Client: The site I'm asking about has an exposed glycine at the end of a helix, between an aspartate and a leucine. The target is a DpnII-like type II restriction endonuclease domain protein from Campylobacterales, and the binder is an 83-residue minibinder.

Target sequence: MEAYLRKIFQKAQLKFKEQAGIKEFPILHRLFGDDIKRFDFVIFTCDKTYFMECNFYSGGGSKLNETARSYQEIALKFDGLEKQEFVWITDGKGWLEAKSKLSEAYKNIKIYNLSNLDNFIKEIQ

Starting binder: NYLEKKIKTHKSQLKILKKSLKKIEKELDKLIKKEGDDDGKNIEEIEKLKKEVIDVKEDIRYLESRIAELEEELEEEKEREAA

The predicted pose of the binder on its target:
């Protein structure tokens, strides 16, 4: 998934980093400490910086539910930030089957999958 | 109640930022008092810390505004439930 997203972000001419360390972002390091060490992608725009985690779920189960709960807590902490935003890119059969059960996660997490990623790219440009 | 959880989280974050601001301001004061000891390094570090003070103060103002908005929303929700 990460190699595919890299190509998409490069073709869209986005300014981004992969596996970006939290210490590069002082506000986040102050608030998260060592609980989060890095993000899969960070996209820089003139308005906001977008911090992204990316996963693919071929099957449902406890791992997807644990991840969604963890990202809900992360998104909650980002809600108090003006210039930083958390984004979750997730897909796969397991995700599609779990969407209705994770309605709480929808309210607080900006979630995209591969089929609607173009909407995200248009929104941030 | 998710509004209450948001407010609690934001207030905890506000405490962290206010503590950070105090530490940065203390370090800045220390460097300003040592101004005559190092011609170049102190000036560069002083300007870095001044920028950090500005940035953290802006983050605090935003967070205080968010907390006020959420507390008003929570009060409105409680009034609707009591009616």
């Amino acid at each position: 998934m990460e190699a595919y997203l890299r190509k998409i972000f490069q073709k869209a001419q986005l300014k981004f980093k992969e596996q970006a360390g939290i210490k590069e972002f002082p506000i986040l390091h102050r608030l998260f400490g060592d609980d989060i060490k890095r993000f899969d992608f960070v996209i820089f725009t003139c308005d906001k910086t977008y911090f992204m985690e990316c996963n693919f779920y071929s099957g449902g189960g406890s791992k997807l539910n644990e991840t969604a709960r963890s990202y809900q807590e992360i998104a909650l902490k980002f809600d108090g930030l003006e210039k930083q935003e958390f984004v979750w890119i997730t897909d796969g059969k397991g995700w599609l089957e779990a969407k209705s059960k994770l309605s709480e996660a929808y309210k607080n997490i900006k979630i995209y999958n591969l089929s609607n990623l173009d909407n995200f790219i248009k929104e941030i440009q | 109640n998710y509004l209450e959880k948001k407010i609690k989280t934001h207030k905890s974050q506000l405490k962290i930022l206010k503590k950070s601001l105090k530490k940065i301001e203390k370090e800045l004061d220390k460097l300003i008092k040592k101004e005559g000891d190092d011609d170049g390094k102190n000036i560069e570090e002083i300007e870095k810390l001044k920028k950090e003070v500005i940035d953290v103060k802006e983050d605090i103002r935003y967070l205080e505004s968010r907390i006020a908005e959420l507390e008003e929303e929570l009060e409105e929700e409680k009034e609707r439930e009591a009616a």

Consultant: That glycine is target G80, and binder residues H10 on helix 1 and Y62 and L63 on helix 2 rest against it. Every structure and effect I describe comes from a prediction model's assessment of the interface, not from measurement.

Client: With the starting binder as the parent sequence, what does R66K do?

Consultant: It is predicted to be harmless. Lysine keeps the salt bridge from helix 2 to target D79, so either positive side chain seems to serve. Only improvements are carried forward, so arginine stays.

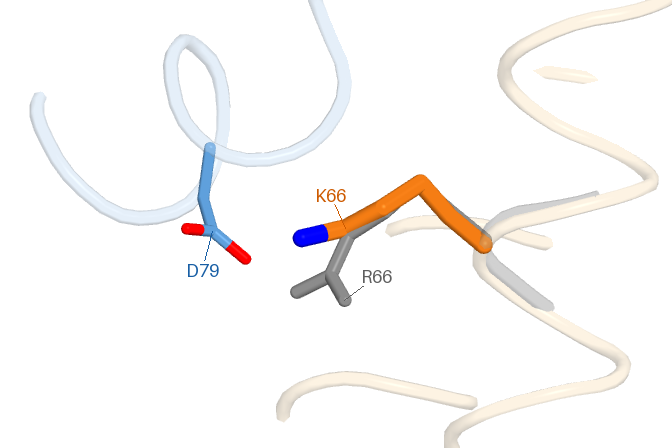
R66K beside target D79, with the old side chain gray, the new one orange and the target blue. Dashes in these pictures mark polar contacts in a single prediction; the text goes by what most predictions agree on, which may be fewer bonds.

Client: And Y62V?

Consultant: That is predicted to impair binding. Tyrosine lies across target G80, L81 and E82, whereas valine reaches only E82. Lost coverage is the likely cause, though binder E58 also comes close to the like-charged target E82.

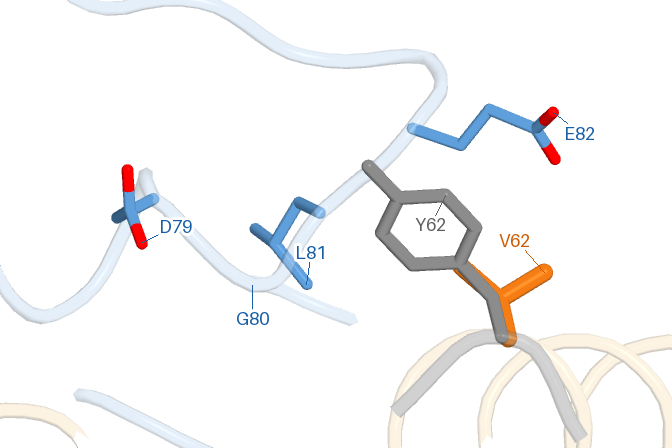
Y62V with target D79, G80, L81 and E82.

Client: What about Y2K+I24W+V56I+E58F?

Consultant: This mutant is predicted to be very harmful. In the parent sequence, Y2 rests on target N108 and the other three only graze the target. The mutant has no reliable placement, so contacts cannot explain the loss.

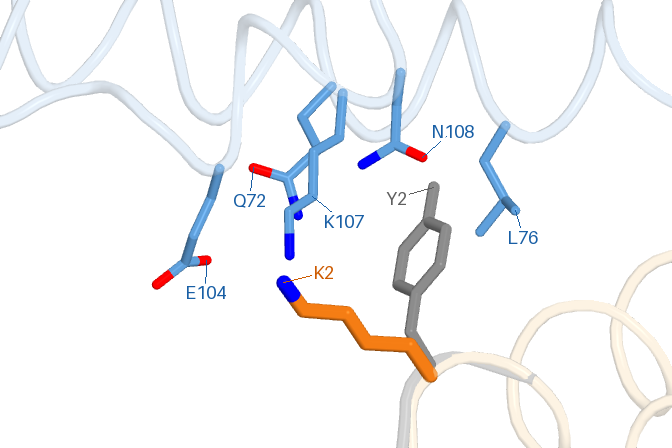
Y2K overlaid on the parent's pose, near target Q72, L76 and N108.

Client: T9F alone?

Consultant: It is predicted to impair binding severely. T9, on helix 1, sits against target L76 and K77. No dependable complex emerges with phenylalanine, perhaps because the ring cannot fit between the helices.

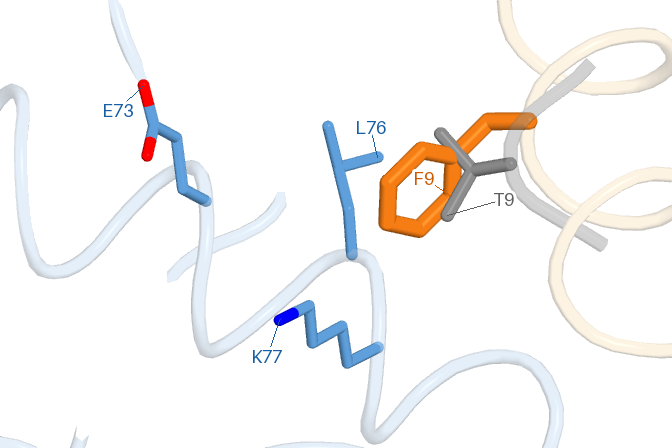
T9F with target E73, L76 and K77.

Client: How does Q13S fare?

Consultant: It is predicted to improve binding, and it joins the parent sequence. Glutamine contacts target L31 and K77 and hydrogen-bonds to the K77 backbone, while serine hardly reaches either. However, binder K6 gains a salt bridge to target D79, and binder L17 gains contact with target R30. A smaller residue may let helix 1 settle more favorably.

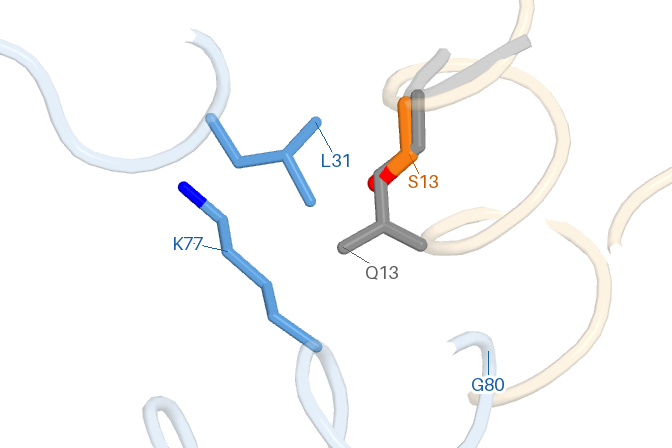
Q13S with target L31, K77 and G80.

Client: What happens with E58A?

Consultant: The change is predicted to be harmless, without a gain. Neither side chain makes a lasting target contact from this spot on helix 2.

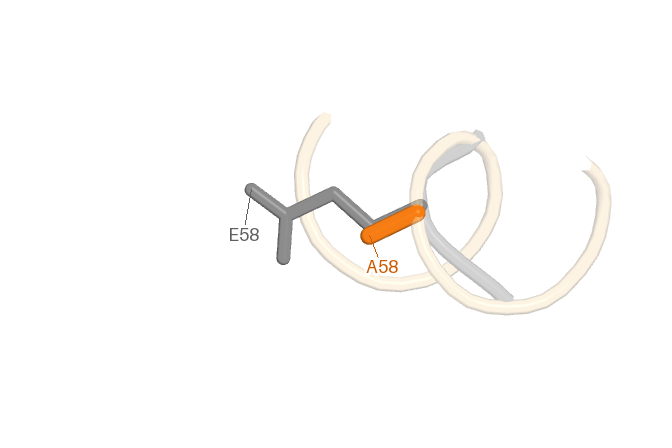
E58A, with no target residue near enough to draw.

Client: And I16M+S20P+L63V+R66G?

Consultant: Together they are predicted to be very harmful. Methionine still meets target L31, but valine loosens the contact with target G80, and glycine gives up the salt bridge to target D79. Proline and glycine also tend to destabilize helices, so there are several suspects.

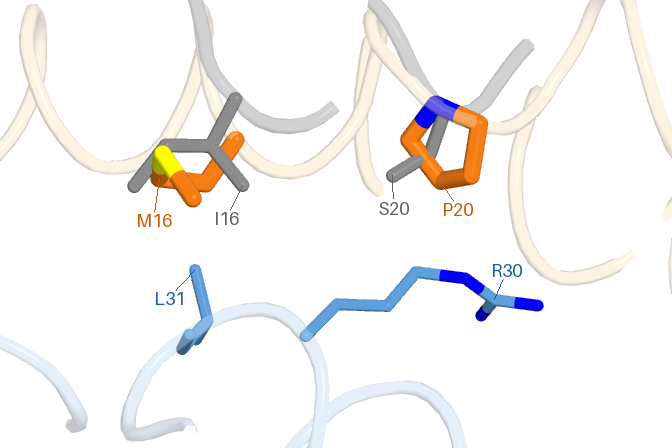
I16M and S20P with target R30 and L31.

Client: What about L17R+V56G+D59L+L70F?

Consultant: This mutant is predicted to impair binding greatly, and its position on the target is uncertain. Binder L17 normally lies against target I27, R30 and L31. Arginine would bring charge to a greasy patch beside another arginine, a plausible problem that this mutant does not isolate.

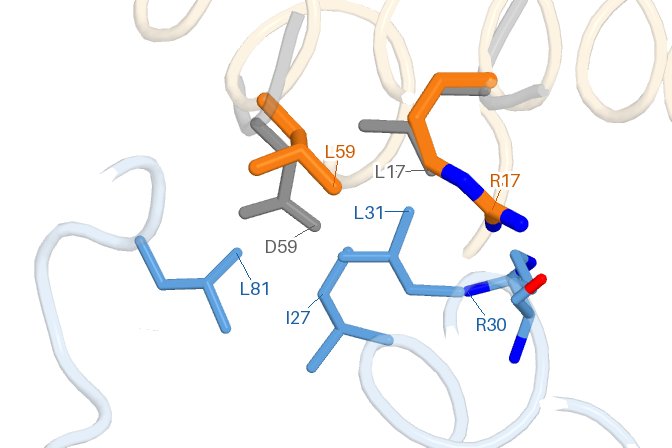
L17R and D59L overlaid on the parent's pose, with target I27, R30, L31 and L81.

Client: Y2F+L17T+V56I+Y62F?

Consultant: That set is predicted to be very harmful. Binder I56 and F62 keep their predecessors' contacts, but F2 loses a hydrogen bond to target N108, and T17 leaves target I27 and R30 and only brushes L31. Uncovering that patch may be the main cost.

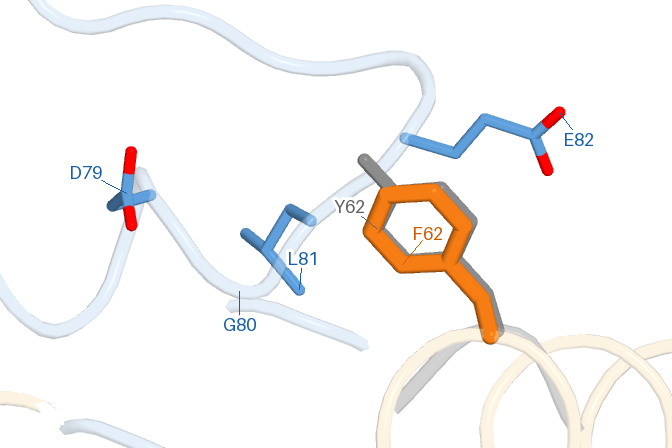
Y62F with target D79, G80, L81 and E82.

Client: What does R66K do now that the binder has S13?

Consultant: Again it is predicted to be harmless, and it is not adopted. The salt bridge to target D79 survives, although binder K6 fits less closely against that aspartate.

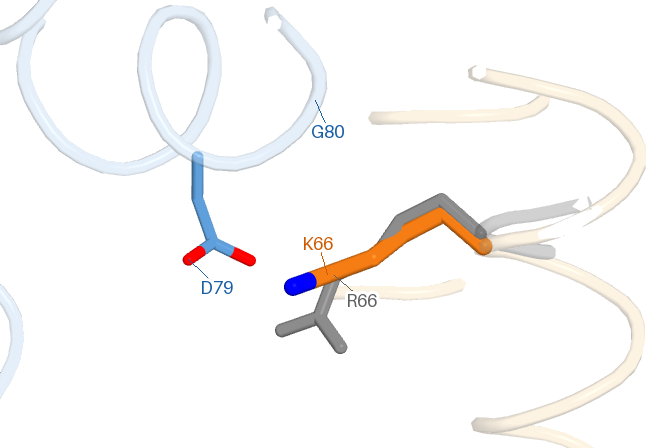
R66K with target D79 and G80.

Client: How about I16V+L17R+E52Q+L63A?

Consultant: It is predicted to impair binding severely, leaving no trustworthy arrangement to inspect. The changes shrink the side chains that meet target L31 and G80, and again put arginine at binder position 17. Any of these could contribute.

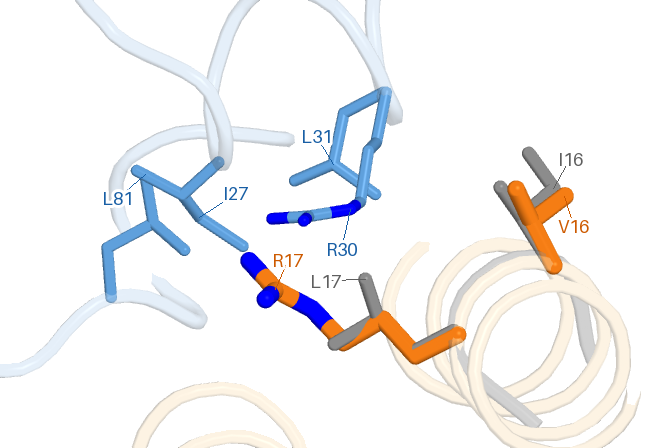
L17R and I16V overlaid on the parent's pose, with target I27, R30, L31 and L81.

Client: And K5E+V56T+R66H+L70I?

Consultant: This mutant is predicted to be harmful. Binder position 5 loses its salt bridge to target E73, and histidine replaces the bridge from position 66 to target D79 with hydrogen bonds. Binder T56 and L17 also draw away from target R30, so both charge pairing and packing may suffer.

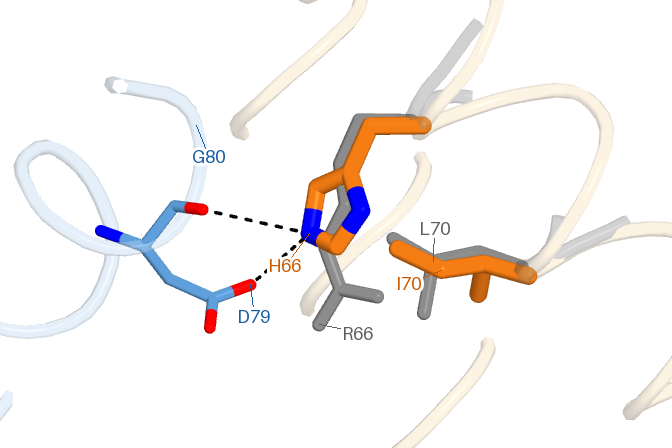
R66H and L70I with target D79 and G80.

Client: What of K5D+I16M+E52D+Y62N?

Consultant: It is predicted to be very harmful. Binder D5 loses hold of target E73 and L76, and N62 merely skims target E82. The missing ring echoes Y62V, though it cannot take all the blame here.

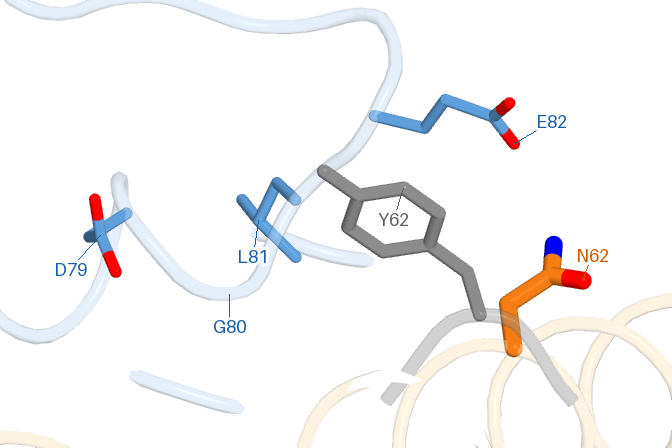
Y62N with target D79, G80, L81 and E82.

Client: L17F by itself?

Consultant: That is predicted to be harmless. Phenylalanine keeps target I27, R30 and L31 covered and also reaches L81. The patch seems to accept a larger hydrophobic group without rewarding it, so leucine stays.

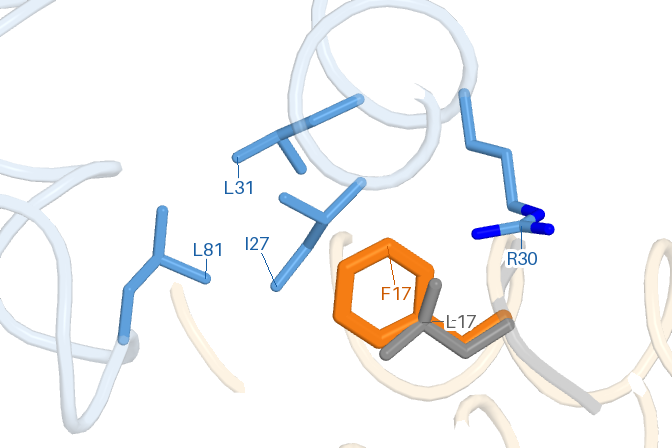
L17F with target I27, R30, L31 and L81.

Client: And D59N?

Consultant: It too is predicted to be harmless, and the parent sequence stands. Asparagine stays on target I27, touches L81 and hydrogen-bonds to the backbone of G80 and E82. These added contacts bring no clear benefit.

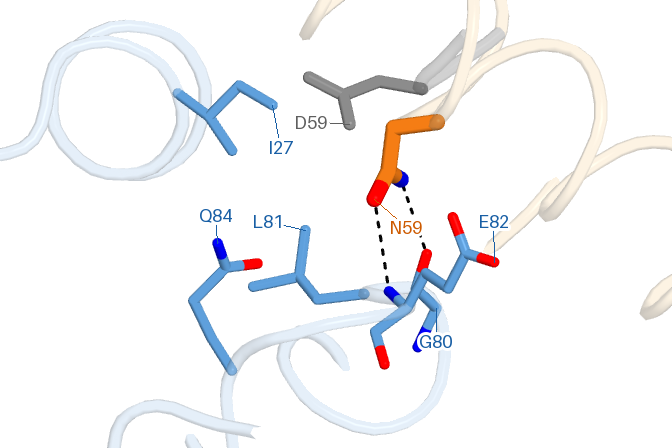
D59N with target I27, G80, L81, E82 and Q84.

Client: What about K5R+I24L+Y62I+R66W?

Consultant: The combination is predicted to impair binding greatly. Its modelled placement is unreliable, but it removes both the ring over target G80 and a positive partner for target D79, which may account for the drop.

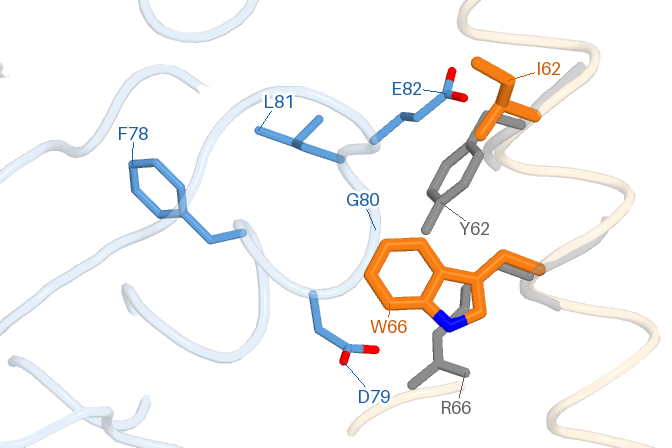
R66W and Y62I overlaid on the parent's pose, with target F78 through E82.

Client: How does Y2M+I24L+D55E+D59N do?

Consultant: It is predicted to be helpful, and all four changes enter the parent sequence. Binder L24 now rests on target R30, and the longer E55 reaches target I27, which N59 still contacts. Binder M2 keeps target N108 but loses the hydrogen bond and the L76 contact, and binder K5 loses its bridge to target E73. Better coverage of target I27 and R30 may outweigh those losses, but no single change can be credited.

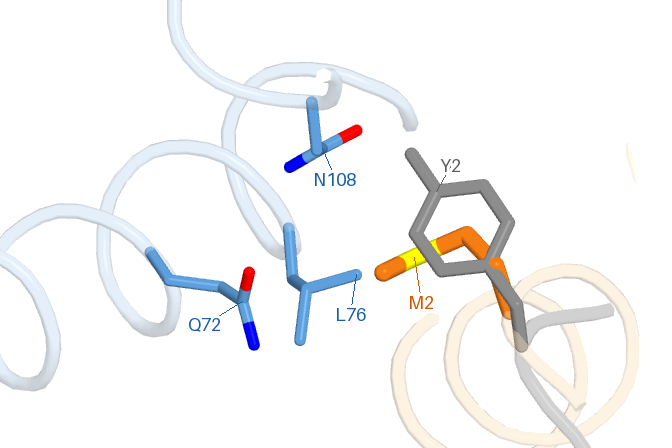
Y2M with target Q72, L76 and N108.

Client: And T9W+S20D+V56Q+L70R?

Consultant: This mutant is predicted to be very harmful, with no credible docked structure. As with T9F, a large ring may crowd target L76 and K77, though the three changes at the interface's edge could also matter.

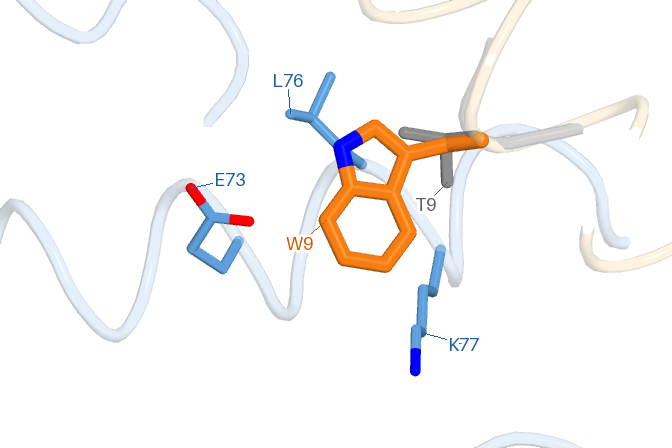
T9W with target E73, L76 and K77.

Client: Which design comes out best overall?

Consultant: The one carrying Y2M+Q13S+I24L+D55E+D59N, a set predicted to improve binding greatly over the start, with a confidently modelled interface.

Its sequence: NMLEKKIKTHKSSLKILKKSLKKLEKELDKLIKKEGDDDGKNIEEIEKLKKEVIEVKENIRYLESRIAELEEELEEEKEREAA

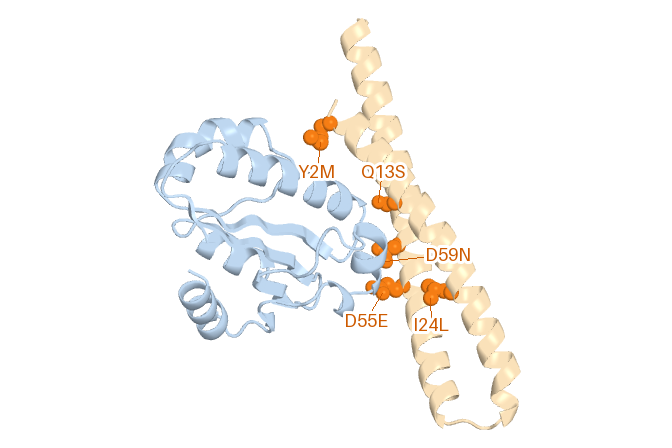
The final complex, with the target pale blue, the binder pale orange and side chains that differ from the start as orange spheres.

Client: So what does this target want from a binder?

Consultant: The predictions favor covering target G80 and its neighbors with an aromatic ring at binder position 62, alongside L63 and H10. They favor positive partners for target D79: binder K6, and arginine or lysine at 66. The patch of target I27, R30 and L31 suits leucine or phenylalanine at binder position 17, flanked in the best design by L24, E55 and N59. On helix 1, small side chains are preferred at 9 and 13, namely threonine and serine.

They argue against a bulky ring at binder position 9 and against losing the ring at 62. Less certainly, since the evidence comes from combined changes, they also disfavor polar or charged residues at 17, a shorter side chain at 63, removing the charge at 66, and proline or glycine within the helices.